A phenylalanine sits among leucines and a methionine on the helices that form this site, a hydrophobic patch bordered by more polar loops. The target is the TAFH domain of mouse transcription initiation factor TFIID subunit 4B, and the binder is a 123-residue nanobody, numbered sequentially along its chain. All structures and effects described here are model predictions, plausible but never checked by experiment.

Target sequence: ENVKKCKNFLSMLIKLACSGSQSPEMGQNVKRLVEQLLDAEIEAEEFTRKLYIELKSAPQPHLVPFLKKSVVALRQLLPNSQSFIENCVKEVSGDVVI

Starting nanobody: EVQLVESGGGVVQPGRSLRLSCAASGFTYLFEIDHWVRQAPGKGLEWIGNIFNNGGTNYNPSLKSLVTISRDDSTNTLYLQMNSLRAEDTAIYYCARVTLTVGEDGATMSDYWGKGTLVTVSS

Modelled complex:
């Protein structure tokens, strides 16, 4: 249950970050952060800190606890992080969804 | 409460420029994407472009040379600059914001729309 919520969050994040054809660096950077998180190269705290920098967003106090609940199990369900990320990108429209 | 309020519409002569504003209030998000969309009389919605939190912009290719989207983070205001206006630019112009937030129960994606501002291009 929490694993599906975590998967959906990461999918939404990638799709939103990659929806801009004229700003490809944000999408590439977000994809890299998600890959590192899924490959256990970084954990929730470092992922979140780097994500805030990339998105220029204010801290979200629930993000780290949310990720910690499920990311270990999600890694086991998604053994190929690159395949997951590629599928999210294939679903992205270059146009704004209204 | 989240509110988006457009302003700056009115009657303008062809060939002139106009800047629309969208004042936003009540937001704290992980991710936000702001859009301008218009609806000409008897037509569907036409996407104009967007701007991300980090300032990156994307535009409808057919309008790219005529419009510029910007935002002022200090006032939380989104802008649409339109140049060389034509009669076919007559429309109701809307701003919209797509947000991603993370709570205890997971992530939520929401969209918010203003009520629109009318631009009439007429001699």
């Amino acid at each position: 249950e929490n694993v599906k919520k975590c998967k959906n969050f990461l999918s939404m994040l990638i799709k939103l970050a990659c929806s801009g054809s004229q700003s490809p660096e944000m999408g590439q950077n977000v994809k890299r952060l998600v890959e590192q998180l899924l490959d256990a190269e970084i954990e929730a705290e470092e992922f979140t800190r780097k994500l805030y920098i990339e998105l220029k967003s204010a801290p979200q106090p629930h993000l780290v606890p949310f990720l910690k609940k499920s990311v270990v199990a999600l890694r086991q369900l998604l053994p190929n992080s690159q395949s997951f990320i590629e599928n999210c990108v294939k679903e992205v429209s270059g146009d704004v969804v209204i | 409460e989240v509110q988006l309020v457009e302003s700056g519409g009115g009657v303008v002569q062809p060939g002139r420029s106009l800047r629309l504003s969208c004042a936003a209030s009540g937001f704290t998000y992980l991710f936000e994407i702001d859009h301008w969309v218009r609806q000409a009389p008897g037509k569907g919605l036409e996407w104009i472009g967007n701007i991300f939190n980090n300032g990156g912009t994307n535009y409808n290719p057919s309008l790219k040379s005529l419009v510029t989207i910007s935002r002022d983070d200090s006032t939380n205001t989104l802008y649409l600059q339109m140049n060389s206006l034509r009669a076919e630019d007559t429309a109701i112009y809307y701003c919209a914001r797509v947000t991603l937030t993370v709570g205890e129960d997971g992530a939520t994606m929401s969209d918010y729309w203003g009520k629109g501002t009318l631009v009439t291009v007429s001699s």

That phenylalanine is the target's Phe9. Each candidate was built on, and compared with, the best design so far, which I call the template.

Introduced into the binder, Y29L lowered predicted affinity. This CDR1 position kept its backbone hydrogen bond to target Gln60 and added one to Ser57, but its neighbours Leu30 and Phe31 lost contact with target Leu51 and Leu13, respectively. The tyrosine may have helped position the loop.

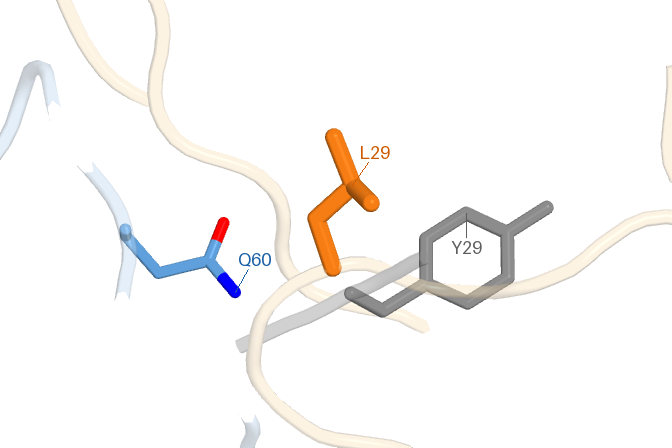
Y29L beside target Gln60, with the old side chain gray, the new one orange and target residues blue. Throughout, dashed lines are the polar contacts of just the one model drawn; some don't hold up in repeat predictions, and the text doesn't count them.

The computed binding call for F52I was no change. In CDR2, phenylalanine had rested against target Gly20 and Met26, while the smaller isoleucine reached only Met26. The ring seemed dispensable here, but with nothing gained, the template stayed.

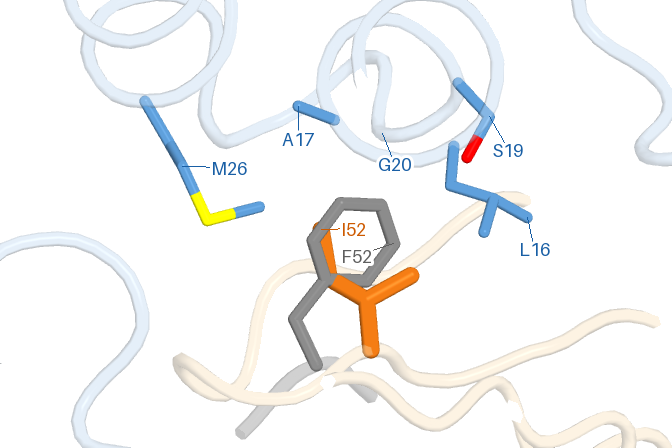
F52I among target Leu16, Ala17, Ser19, Gly20 and Met26.

Versus the template, E104P+A107P was predicted to bind better, and both changes were carried forward. In CDR3, Pro104 kept the glutamate's contact with target His62, while Pro107 touched target Phe66 as well as Phe9. Proline restricts a loop's motion and sits well against aromatic rings. Either effect could have helped, and this candidate did not separate the two changes.

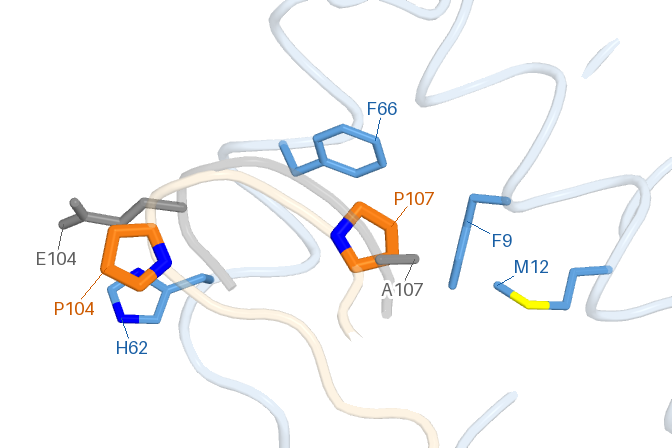
E104P+A107P with target Phe9, Met12, His62 and Phe66.

F52L+L100K was classed as strongly affinity-reducing in the prediction. Binder Phe52 had lain against target Leu16, Ser19 and Val96, and Leu100 in CDR3 against target Phe9 and Met12. The candidate could not be placed reliably on the target. Pushing a charge into a hydrophobic patch is a plausible cause, though the lysine was never tested alone.

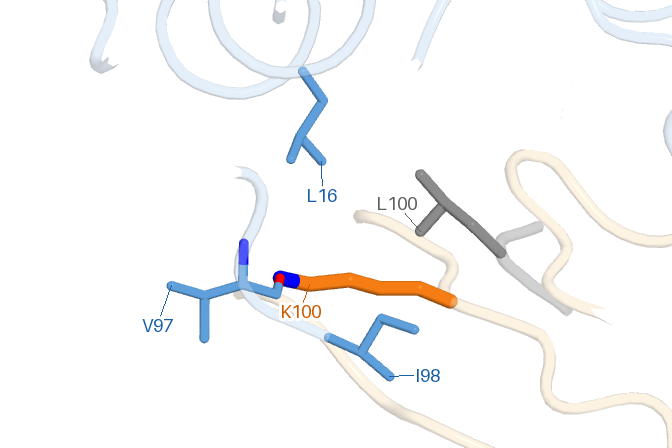
L100K with target Leu16, Val97 and Ile98, the old binder laid onto the new pose.

My read on F31L+G56N was a predicted gain in affinity, and the pair joined the template. In CDR1, Leu31 held on to target Leu16 and Leu55 but gave up Ala17. In CDR2, Asn56 settled against target Ser23, where glycine had only grazed the loop. Binder Leu30 and Asn54 also gained hydrogen bonds to target Ser57 and Glu54, so the benefit may have come from better seating of both loops.

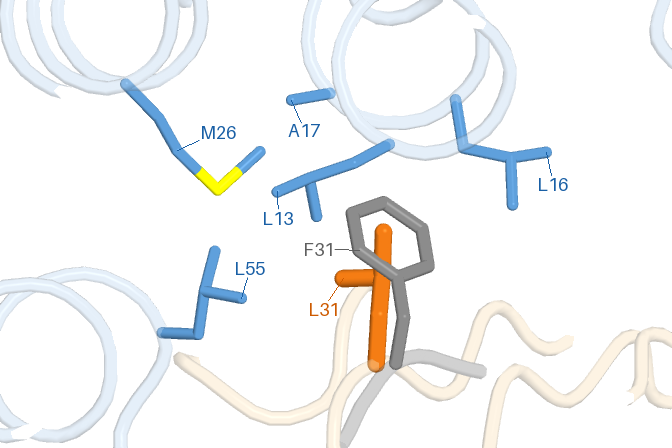
F31L among target Leu13, Leu16, Ala17, Met26 and Leu55.

Putting L30Y+P107I into the binder severely compromised modelled affinity. Leu30 had nestled among target Phe9, Leu51, Tyr52, Leu55, Gln60 and Leu63, while Pro107 had covered target Phe9 and Phe66. No trustworthy binding geometry emerged. Two hydrophobic contact points were altered at once, so either could have contributed.

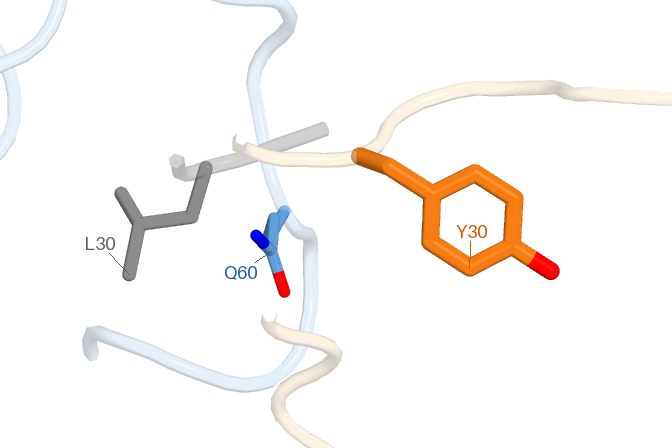
L30Y near target Gln60, with the old binder superposed on the new pose.

For L30H+T101V, the computed call was a large loss. Binder His30 left the leucine's pocket to lie against target Leu55 and Lys56, hydrogen bonding to the Leu55 backbone, and the whole nanobody shifted. Position 101 in CDR3 only skimmed target Gln60 before and after. I suspect the polar histidine suited the pocket poorly, although it was not isolated.

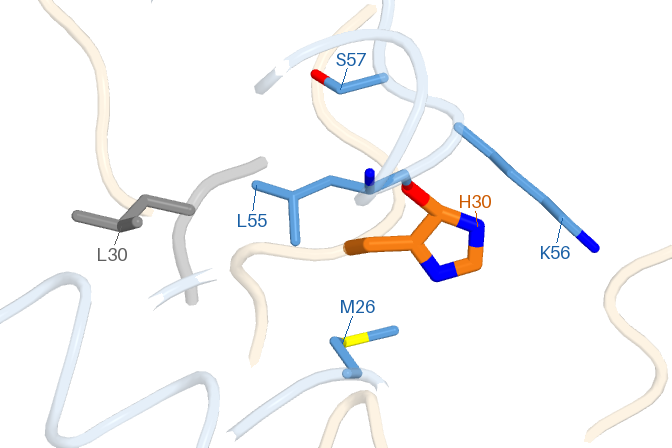
L30H with target Met26, Leu55, Lys56 and Ser57, the old binder overlaid on the new pose.

Compared with the template, V102I was expected to bind slightly worse. This CDR3 residue kept its contacts with target Phe9, His62 and Leu63 and its backbone hydrogen bond to Gln60, and now also pressed against Gln60. The extra carbon added contact without benefit, perhaps because valine already filled the space.

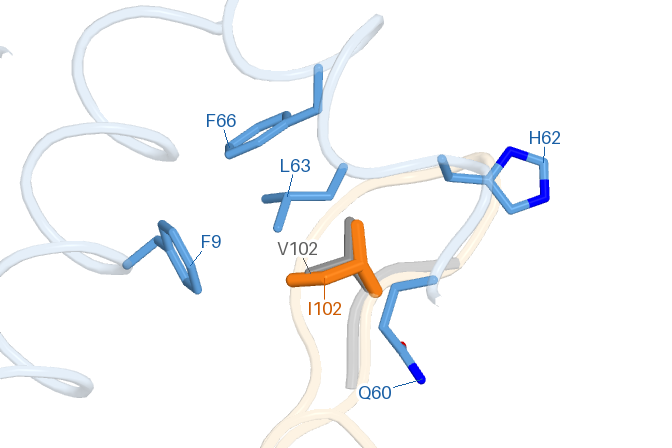
V102I among target Phe9, Gln60, His62, Leu63 and Phe66.

L30F fell into the affinity-reducing class, by a wide predicted margin. The ring retained all of leucine's partners and added target Leu13 and Ser57 to its packing. Elsewhere, binder Leu100 came off target Phe9, and binder Phe52 and Asn56 lost target Gly20 and Ser23. An oversized residue may touch more of its own pocket while unseating the other loops.

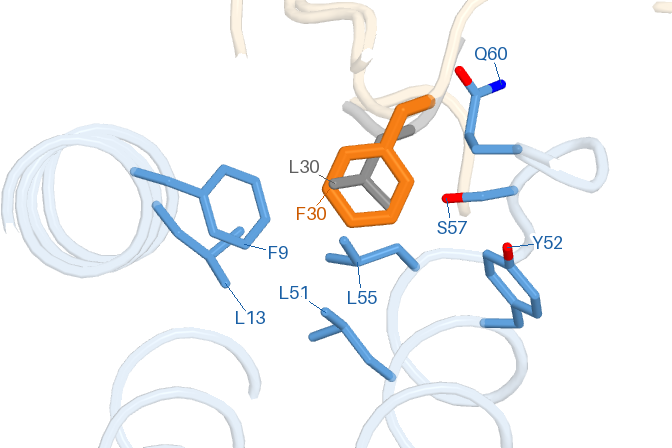
L30F surrounded by target Phe9, Leu13, Leu51, Tyr52, Leu55, Ser57 and Gln60.

I read N53L as a loss in modelled affinity. In CDR2, Asn53 had hydrogen bonded to the backbone of target Leu55. Leucine's side chain cannot do that, and it merely brushed target Leu55, Lys56 and Ser57. It probably gave up a specific polar interaction for very little packing.

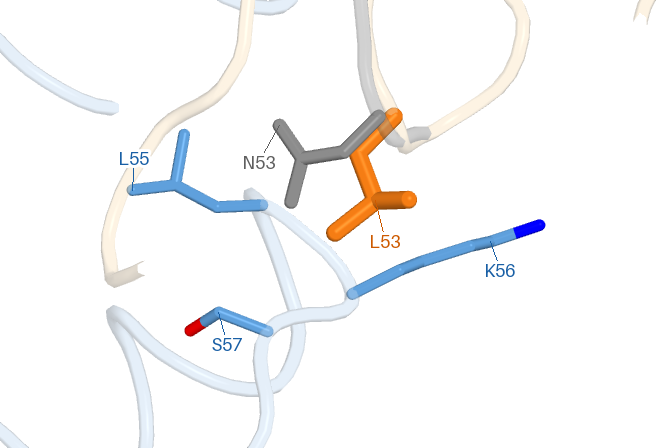
N53L beside target Leu55, Lys56 and Ser57.

With T57M in the binder, predicted affinity was conserved. Threonine and methionine alike made only glancing contact from CDR2 with target Gln22 and Ser23. The longer side chain apparently found nothing to grip, and it was not kept.

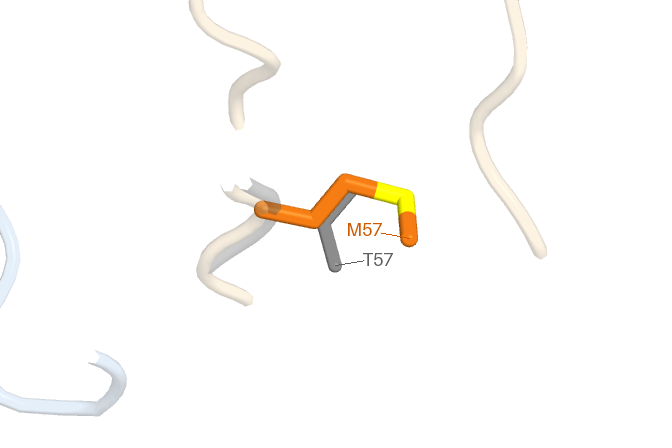
T57M, with no target residue close enough to be drawn.

The modelled call for G103H was no change. This CDR3 position stayed at the fringe of target His62 with either residue, which suggests room for a side chain but little use for one. Glycine remained in the template.

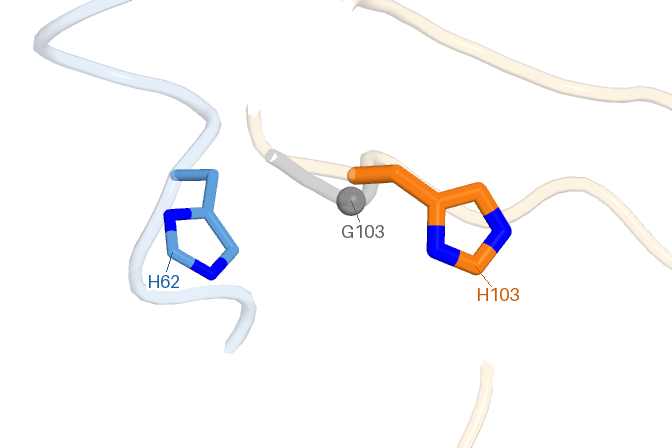
G103H next to target His62.

Against the template, N58T+G103K was predicted to bind far worse. In CDR2, Asn58 had contacted target Gly20 and Gln22 and hydrogen bonded to the Gln22 backbone, whereas threonine touched and bonded to Gly20 alone. Lys103 hardly met target His62, and binder Leu30 and Asn54 lost their bonds to target Ser57 and Glu54. The shorter reach at 58, or the new charge and reduced flexibility at 103, could have been responsible.

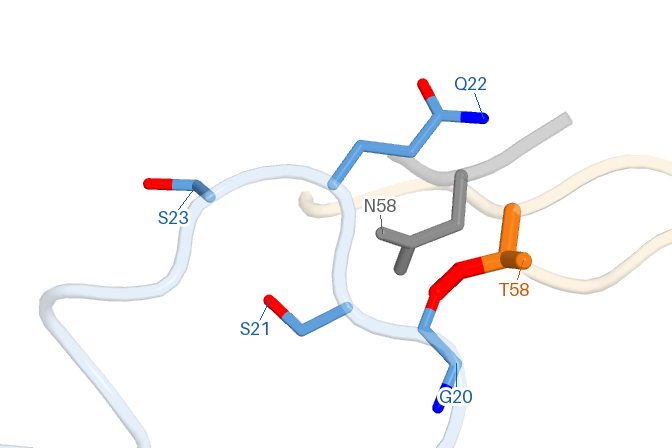
N58T along target Gly20, Ser21, Gln22 and Ser23.

Y59Q came out as affinity-neutral in the prediction and was left behind. This CDR2 residue hydrogen bonded to target Gln22 through its own backbone both before and after, which probably explains why the side chain mattered little.

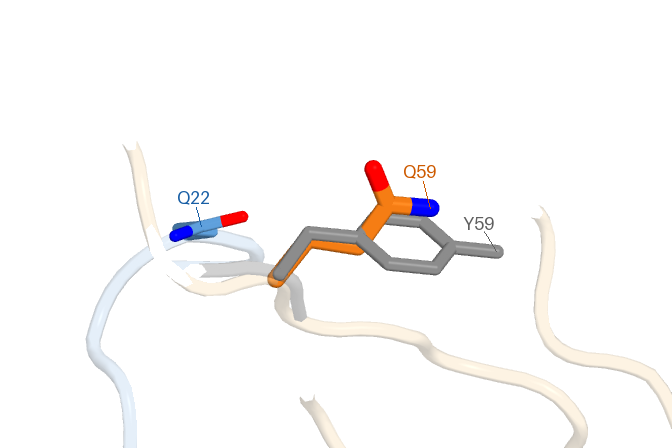
Y59Q beside target Gln22.

My take on T57I was a gain in expected affinity, and it became the new template. Threonine had been marginally in touch with target Gln22 and Ser23, and isoleucine with Gln22 only, so the contacts do not explain the result. Since methionine was neutral here, hydrophobicity alone seems insufficient. Combining it with a beta-branched shape may have steadied CDR2.

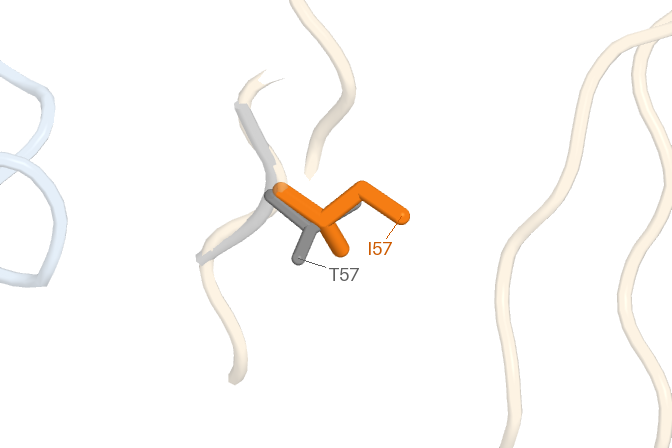
T57I, with no target residue within drawing range.

Built into the binder, N58Y+D105Q left computed affinity about level and was not adopted. Tyr58 still lay against target Gly20 and Gln22, and traded the hydrogen bond to Gln22 for packing and a bond with Ser23. In CDR3, Gln105 preserved the backbone hydrogen bond to target Lys5. The new interactions plausibly stood in for the old.

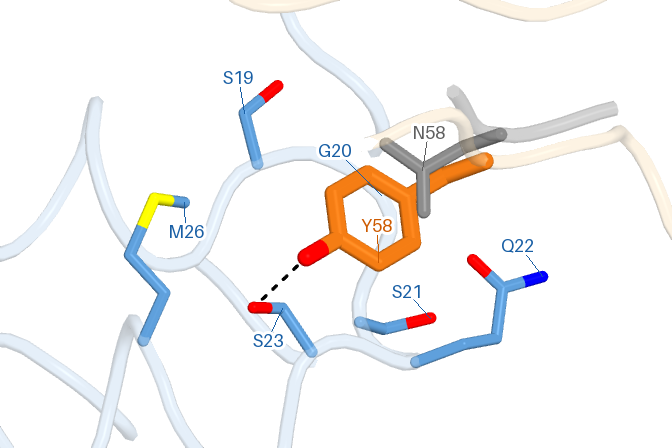
N58Y with target Ser19 through Ser23 and Met26.

The predicted call for V102I+P104A was no real change, so the template stood. Binder Ile102 again added packing against target Gln60, while Ala104 scarcely reached target His62, where proline had made firm contact. Given the slight cost of V102I alone on an earlier template, Pro104 did not appear essential.

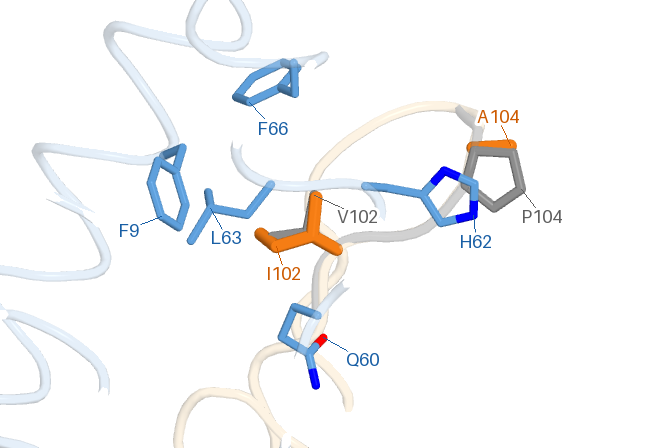
V102I+P104A among target Phe9, Gln60, His62, Leu63 and Phe66.

Relative to the template, L30Y bound far worse in the model. Tyrosine hydrogen bonded to target Tyr52 and stayed against Leu51, Gln60 and Leu63, but lost the leucine's contacts with Phe9 and Leu55. Binder Tyr29 also lost its backbone bond to target Ala58. The tyrosine was damaging even without P107I, probably because a bulky, polar-tipped ring fitted the pocket poorly.

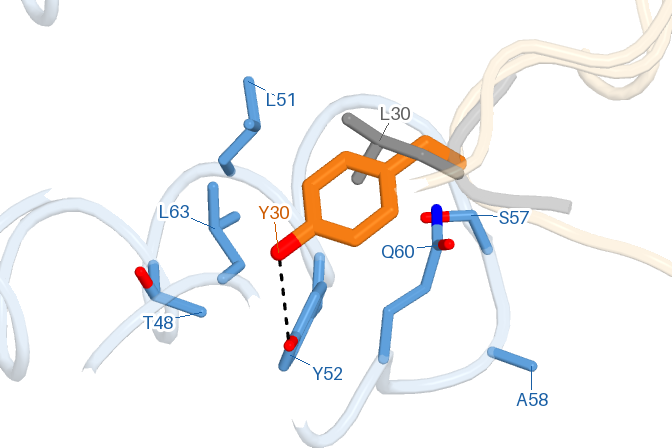
L30Y with target Thr48, Leu51, Tyr52, Ser57, Ala58, Gln60 and Leu63.

The best design overall carried F31L+G56N+T57I+E104P+A107P. It was predicted to bind far better than the starting nanobody, with a confidently modelled interface.

Final nanobody: EVQLVESGGGVVQPGRSLRLSCAASGFTYLLEIDHWVRQAPGKGLEWIGNIFNNGNINYNPSLKSLVTISRDDSTNTLYLQMNSLRAEDTAIYYCARVTLTVGPDGPTMSDYWGKGTLVTVSS

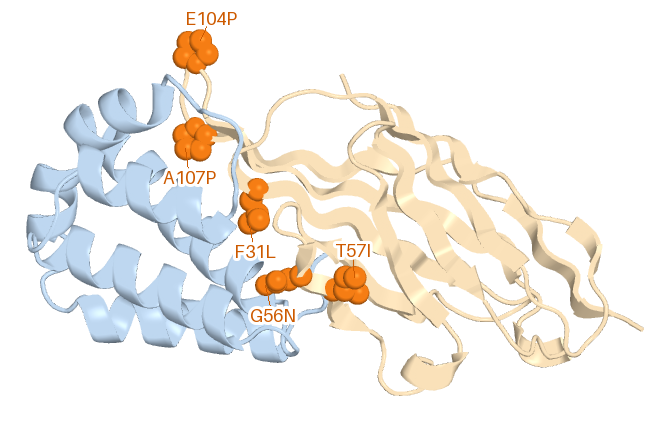
The whole final complex, with the target pale blue, the binder pale orange and the side chains that differ from the start as orange spheres.

For this target, the predictions favoured above all a leucine at binder position 30, seated among target Phe9, Leu51, Tyr52, Leu55 and Leu63. Around it they favoured compact hydrophobic side chains: binder Leu31 against target Leu16 and Leu55, and binder Leu100, Val102 and Pro107 around target Phe9. Leu31 and Pro107 each arrived with a second change, so their individual worth stayed uncertain.

At the rim, the favoured design used binder Asn53, Asn54 and Asn58 to hydrogen bond to the target's backbone, with Asn56 against target Ser23. Isoleucine was preferred at binder position 57 despite minimal contact, while positions 52, 58, 59, 103, 104 and 105 each tolerated at least one alternative. The predictions argued against rings at position 30 and leucine at 29 or 53. More tentatively, because the evidence came from paired changes, they also argued against lysine at 100 in the hydrophobic patch, and against threonine at 58 together with lysine at 103.